Biochemist: The target is a Roadblock/LAMTOR2 domain-containing protein from Candidatus Lokiarchaeota archaeon, possibly just one domain of it: MKDVINSTQICNFLDDVEHNFPNFVAAVISDSDGLPIGSKIPKGFQYQENILALEAITREKGFLENSNYIKVKVALNEDKSVRLLLLLNKPKNYLNGFKNLKRIVQRQMLF

The starting binder is a nanobody, numbered sequentially along its chain: QVQLVESGGGVVQPGRSLRLSCAASGSNFIILGMGWYRQAPGKQRELVASINGDSGSTNYADSVKGRFTISRDNSKNTMYLQMNSLKPEDTAVYYCYAYALVEIDDPVFELDTYWGQGTQVTVSS

Predicted starting complex, target first:
């Protein structure tokens, strides 16, 4: 049984990410096959979780063409088999959020 | 994109010094941390030293503490590794790396680790 990662720990990780971005819109964690591991998405959002999970692993042109969101793509582990997509509205002070995001990603032991 | 270029490697006698440099260049990037790994023939890559891009906080492998000093010139996006009292066991390819936030497309950003191609350091009597 894979009990190293559970839904509570994933939710806490995504909550930490959200709290460091006042302009937060959504986040999805995806495996290397584009399957969602966890997400934080507003109710009624225009993009479904599976599309966002595919976007998270797409390096260049993705499935969210012409969206107004800033897309941040982050490897969460050394072999880059787990990736985070973070969607933001245009930020006022986004550099501090990214410094904190680096810290959050480097300190987590989940992935 | 960001490119990392190492320099300063070479062949030296035991007890001598070398200074490695790693310059980050490119467009639309912010360095959040940098460091050095090394790999000797037949061995796994190991961390040598790292420096936080913001605070200047440093970390060293036990095998190099007191002999190596990492530093950074933020105005030039350049990191240095001063290697004193070199020993034959320091012989390796030294790789610089950077944790960087890079705009890879508008408005797409990637937070990832980037690697240089390496510079050879050989310490032989």
């Amino acid at each position: 049984m894979k009990d190293v990662i559970n839904s509570t720990q994933i939710c806490n990780f995504l909550d930490d990410v959200e709290h460091n971005f006042p302009n937060f819109v959504a986040a999805v964690i995806s495996d290397s096959d584009g399957l969602p591991i966890g997400s934080k998405i507003p109710k009624g959002f225009q993009y479904q979780e599976n599309i966002l999970a595919l976007e998270a692993i797409t390096r260049e042109k993705g499935f969210l063409e012409n969206s107004n969101y800033i897309k941040v793509k982050v490897a969460l582990n050394e072999d880059k088999s787990v990736r985070l997509l973070l969607l933001l509205n245009k930020p006022k002070n986004y550099l501090n959020g990214f410094k904190n995001l680096k810290r959050i990603v480097q300190r987590q032991m989940l992935f | 994109q960001v490119q990392l270029v190492e320099s300063g490697g070479g062949v030296v006698q035991p007890g001598r010094s070398l200074r490695l440099s790693c310059a980050a260049s490119g467009s639309n990037f912010i360095i959040l941390g940098m460091g050095w790994y090394r790999q000797a023939p037949g061995k796994q890559r190991e961390l040598v030293a790292s420096i936080n891009g913001d605070s200047g906080s440093t970390n060293y492998a036990d095998s190099v503490k007191g002999r190596f000093t990492i530093s950074r010139d933020n105005s030039k996006n350049t990191m240095y590794l001063q290697m004193n009292s070199l020993k034959p066991e320091d012989t390796a390819v030294y790789y610089c790396y950077a944790y960087a936030l890079v705009e890879i497309d508008d408005p797409v950003f990637e937070l990832d680790t980037y690697w240089g191609q390496g510079t050879q350091v050989t310490v032989s009597s």

Where do they meet?

Structural biologist: Binder CDR3 runs alongside a target strand, forming backbone hydrogen bonds with K71 and K73 and salt bridges with target loop residues R59 and K80. All three CDRs contact a helical face bearing the target's L95, F98, K99 and K102. Every structure and binding change here is computed, not measured.

Biochemist: What does L101M/D112N/T113D in CDR3 do? Binder L101 rests on target F98, D112 pairs with target K80, and T113 has no steady partner.

Structural biologist: Predicted binding is much weaker, with no reliable pose. Losing the salt bridge or reshaping the hydrophobic contact could be responsible, but the edits can't be separated.

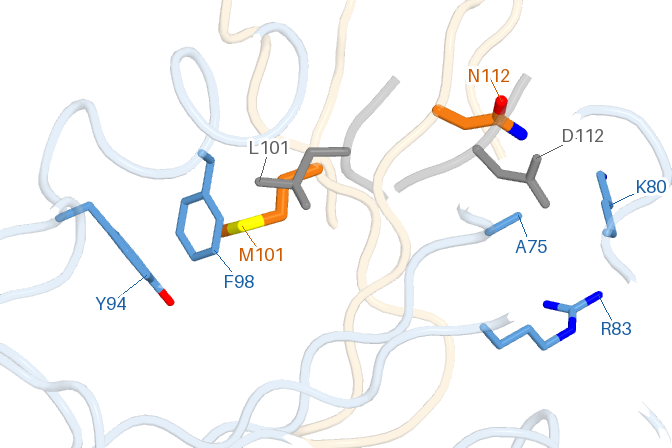
L101M and D112N near target K80, R83 and F98, with old side chains gray, new ones orange and target residues blue. In every panel, a dashed line is a polar contact in that particular model; the text counts only contacts that most of the models share.

Biochemist: And Y99L/L101I/I104L? These CDR3 residues touch the target's K102, F98 and R59, respectively.

Structural biologist: That variant is far less likely to bind, by the model, which cannot place it confidently. All three stay hydrophobic, so shape may matter.

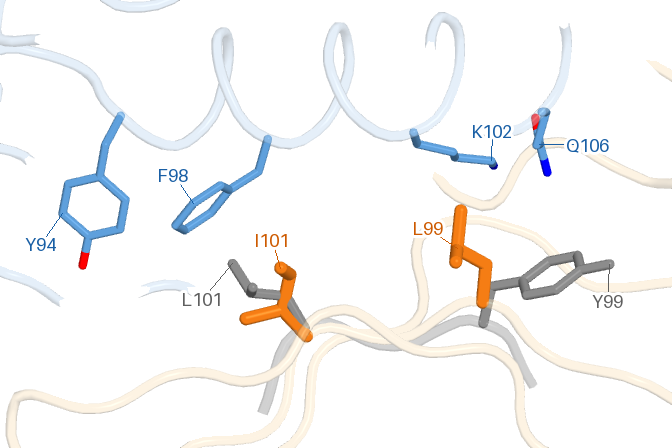
Y99L and L101I beside target Y94, F98 and K102.

Biochemist: How about L32E/N52Y/L101P? L32 in CDR1 lies against target K102, N52 in CDR2 grazes it, and binder L101 meets target F98.

Structural biologist: It is predicted to be very harmful, leaving no dependable pose. Proline could distort CDR3, though binder L101 changes only alongside other edits, so its role remains an inference.

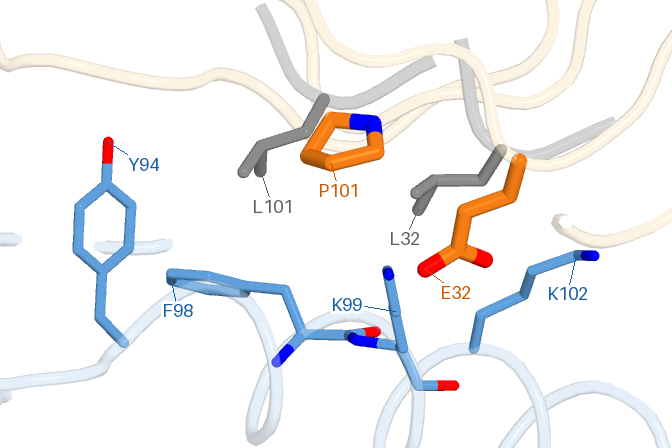
L32E and L101P, laid onto the earlier design's pose, near target F98, K99 and K102.

Biochemist: What about G53A/Y99W/F109L? G53 in CDR2 has no regular contact, and Y99 touches target K102. F109 in CDR3 covers target I70 and V72 while its backbone bonds to K71 and K73.

Structural biologist: Predicted binding is weaker. A53 stays uninvolved, W99 extends to target V105 and Q106, and L109 keeps the old contacts while adding target F98. Those contacts don't explain the decline.

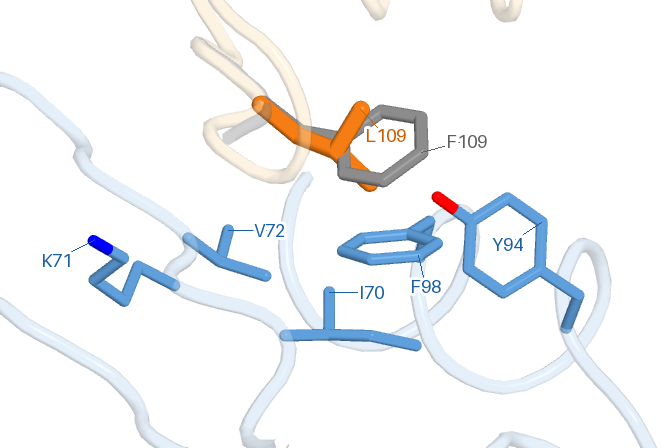
F109L among target I70, V72 and F98.

Biochemist: Take L111Y alone. This CDR3 leucine nestles against the target's V74 and L101, with a backbone bond to K73.

Structural biologist: Predicted binding becomes much weaker, and no convincing pose emerges. The hydrophobic patch between strand and helix probably cannot accommodate a larger ring with a polar tip.

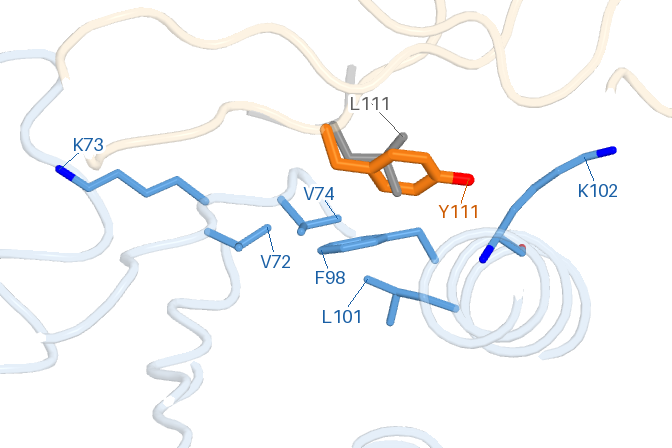
L111Y near the target's V72, V74, F98 and L101.

Biochemist: Next door, E110 lies against target R59 and forms a salt bridge with it. What happens with E110W?

Structural biologist: The model finds it less likely to bind. Tryptophan spreads over target T58, R59, K73 and R83, and binder L111 gains a backbone bond to target A75. Apparently that doesn't repay losing an acid in such basic surroundings.

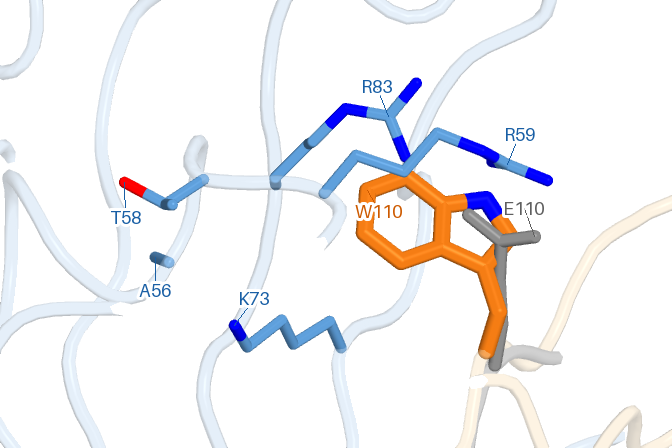
E110W beside target T58, R59, K73 and R83.

Biochemist: And I30N/G33Y/D112E? In CDR1, I30 touches target L95 and G33 brushes target K102, while D112 pairs with target K80.

Structural biologist: Together they are predicted to be harmless, without a gain. N30 only skims target L95, Y33 leans on target K99 and K102, and E112 bridges target K80 and R83. Binder L32 and N52 also reach target K99. Gains and losses may cancel, and the start remains the running best.

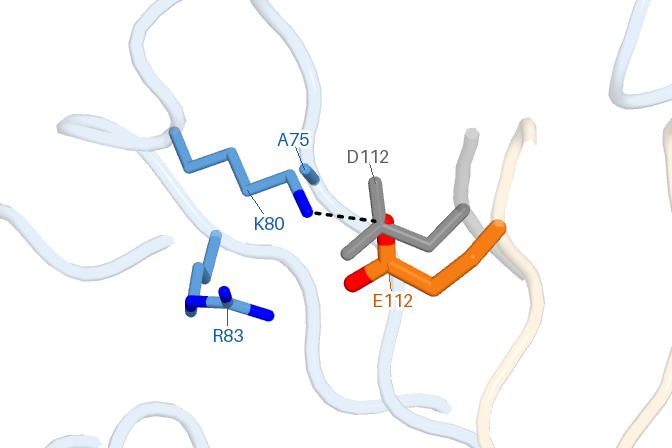
D112E near target A75, K80 and R83.

Biochemist: What does F109D do, replacing the ring over target I70 and V72?

Structural biologist: Predicted binding is far weaker, with no trustworthy pose. In this design, the ring's hydrophobic contact may be needed to steady CDR3 against the strand.

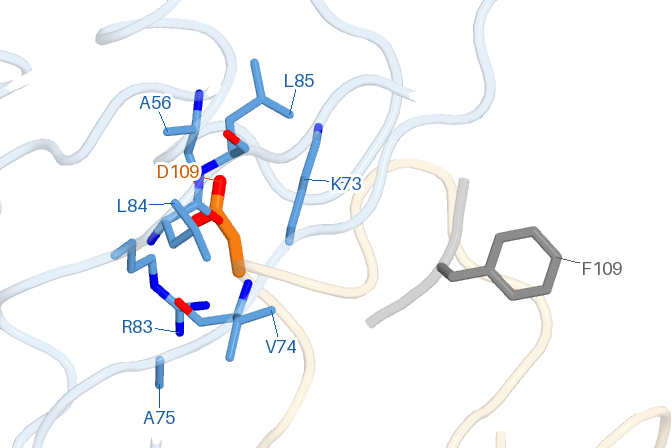
F109D, laid onto the earlier design's pose, with target K73, V74, A75 and R83.

Biochemist: Consider G33Y/D54W/V108W. G33 grazes target K102, D54 in CDR2 forms a salt bridge with target K99, and V108 in CDR3 sits against target K71 and K73.

Structural biologist: It is much less likely to bind, by the model, and its placement is uncertain. G33Y is tolerated in another combination, so suspicion falls on the tryptophans, through lost charge pairing or crowding.

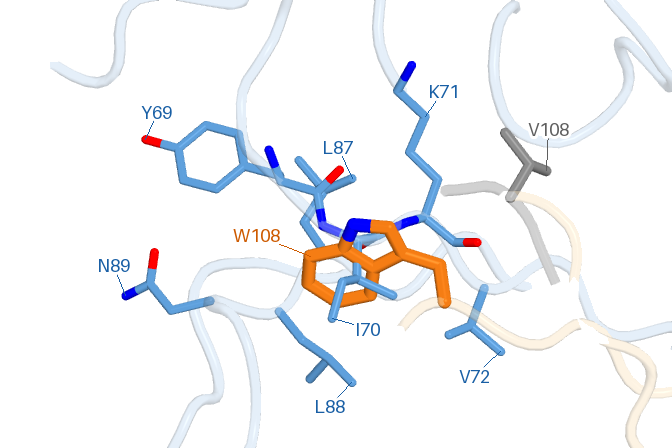
V108W, laid onto the earlier design's pose, near target Y69, I70, K71 and V72.

Biochemist: What about N52D, where the asparagine just reaches target K102?

Structural biologist: Predicted binding is stronger, making this the running best. D52 forms a salt bridge with target K102, and binder E103, D106 and F109 pick up contacts with target K92. Adding negative charge without bulk plausibly suits this lysine-rich face.

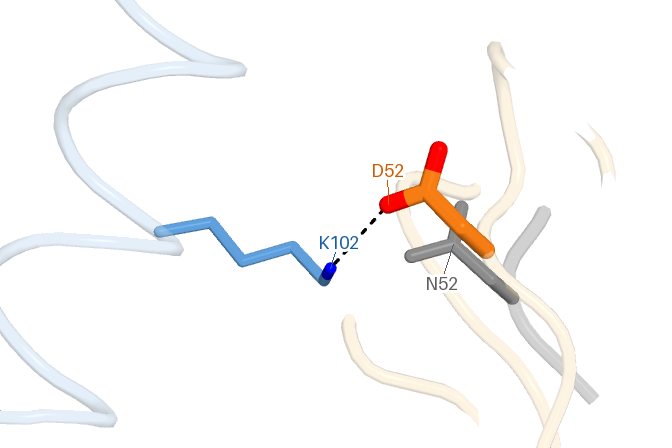
N52D beside target K102.

Biochemist: On that background, how does D105R fare? This CDR3 aspartate has no consistent partner.

Structural biologist: It is predicted to be helpful and is carried forward. Arginine hydrogen-bonds to the backbone of target R59 and E60, despite lying near the like-charged K73. Binder L32 gains a hydrogen bond with target K102, while I104 leaves target R59. The longer side chain's reach to the loop may be what counts.

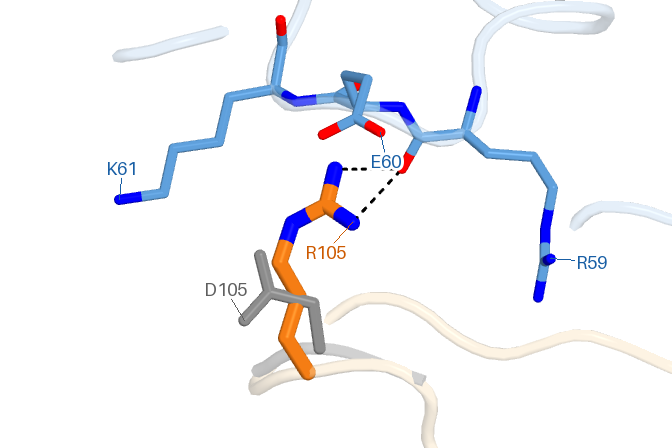
D105R beside target R59, E60 and K61.

Biochemist: And G33I/Y99W/T113D? G33 skims target K102, Y99 rests against it, and T113 lightly touches target K80.

Structural biologist: Predicted binding is stronger, and all three join the running best. I33 meets target K99, W99 keeps target K102 and hydrogen-bonds to the F98 backbone, and D113 brushes target Q106. Binder L32 and D52 trade their polar bonds with target K102 for contact with K99, L32 also reaches target L95, and D54 loosens against K99.

A snugger fit on the helix may explain it. No single edit earns the credit, especially since Y99W and T113D each appear in a variant predicted to be weaker.

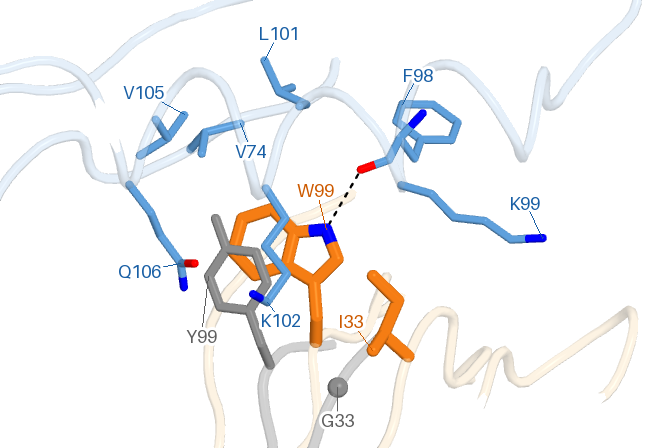
Y99W and G33I near target F98, K99 and K102.

Biochemist: What does F109D do in this setting? The ring now touches target I70, with its backbone still bonded to K71 and K73.

Structural biologist: Here it is predicted to be harmless, though it isn't kept. D109 preserves the backbone bonds and forms a salt bridge with target K92. That partner, or firmer support elsewhere, may compensate for a ring the starting design seems to need.

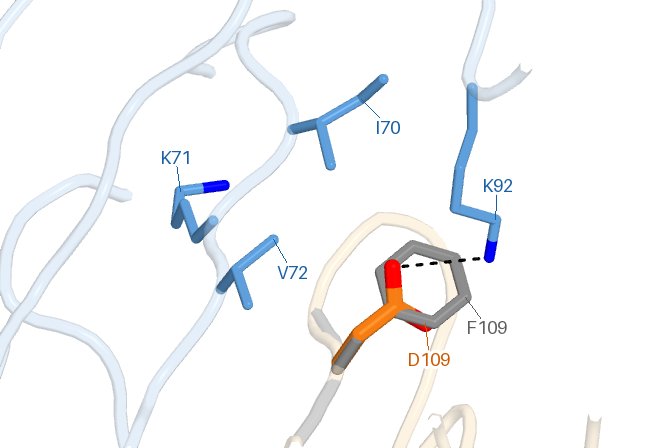
F109D near target I70, V72 and K92.

Biochemist: And P107V in CDR3, where proline's backbone bonds to target K71?

Structural biologist: Predicted binding is essentially unchanged, so proline stays. Valine keeps that bond, which suggests the backbone does the work here. Binder Y97 and D113 gain polar contacts with target K102, to no evident benefit.

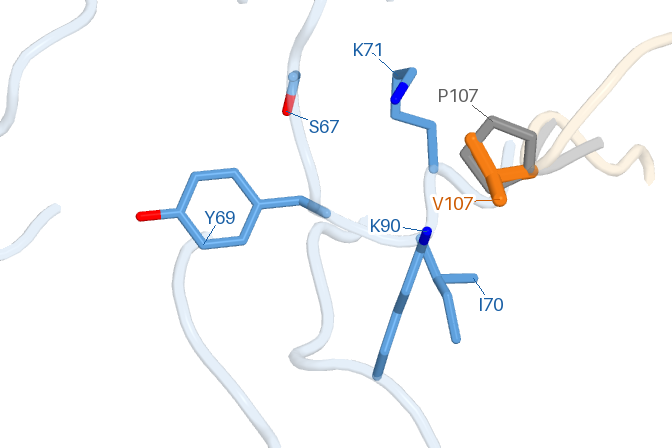
P107V beside target Y69, I70 and K71.

Biochemist: How about I30Y? In the running best, I30 has no lasting target contact.

Structural biologist: It is about as likely to bind, by the model, and isn't adopted. Tyrosine reaches target L95 and binder P107 meets target I70, while V108 and R105 move away from target K73. Position 30 seems peripheral.

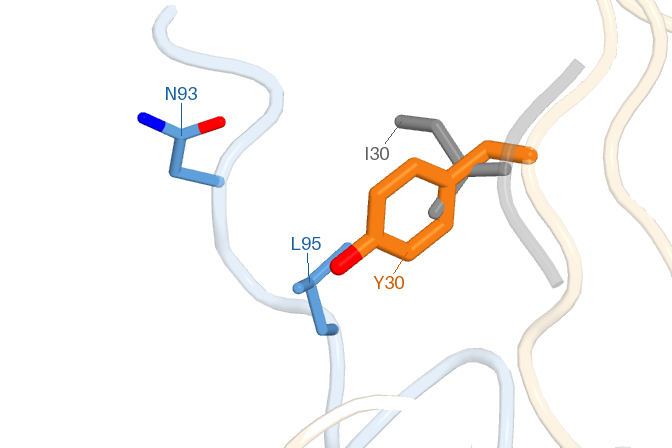
I30Y near target N93 and L95.

Biochemist: What about R105E? The arginine bonds to the backbone of target E60 and sits close to target K73.

Structural biologist: Predicted binding holds level, and arginine stays. E105 lies against target K61, and binder I104 regains target R59. Since either charge serves, the advantage over aspartate may come from length.

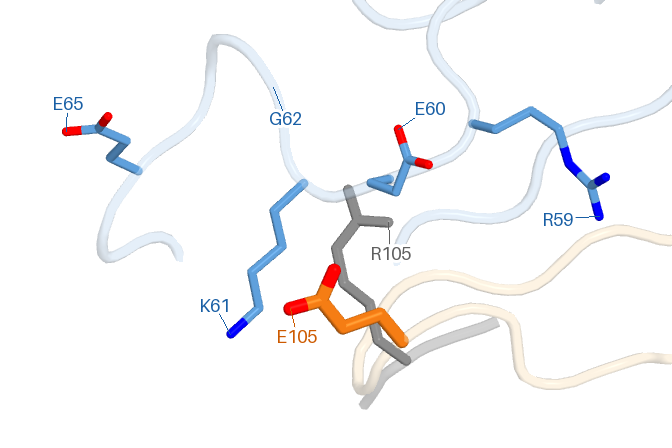
R105E beside target R59, E60 and K61.

Biochemist: Which design comes out best overall?

Structural biologist: The one carrying G33I/N52D/Y99W/D105R/T113D, with a confidently modelled interface and much stronger predicted binding than the start: QVQLVESGGGVVQPGRSLRLSCAASGSNFIILIMGWYRQAPGKQRELVASIDGDSGSTNYADSVKGRFTISRDNSKNTMYLQMNSLKPEDTAVYYCYAWALVEIRDPVFELDDYWGQGTQVTVSS

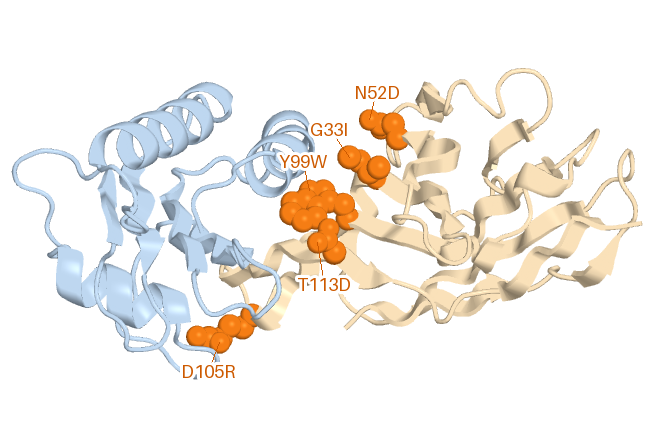
The final complex, with the target pale blue, the binder pale orange and side chains that differ from the start as orange spheres.

Biochemist: So what does this target want from a binder?

Structural biologist: The predictions favor a CDR3 whose backbone, at 107, 109 and 111, pairs with target K71 and K73. Binder L111 fits against the target's V74, F98 and L101, and the binder's own L101 covers F98. Acids suit the basic surroundings: binder E110 for target R59, D112 for K80, and D52 for K99 in the final model.

Along the target helix, they favor hydrophobic L32 and I33 against K99 and aromatic Y97 and W99 against K102, though these aren't tested singly. Binder 105 does well with a long side chain reaching the target loop at E60 and K61, while 30 and 107 allow some freedom.

They argue against tyrosine at binder 111 and trading the acid at 110 for bulk, and more tentatively against changing binder L101 or putting tryptophans at 54 and 108. Phenylalanine is the safer choice at 109, since aspartate is tolerated there only in the improved design.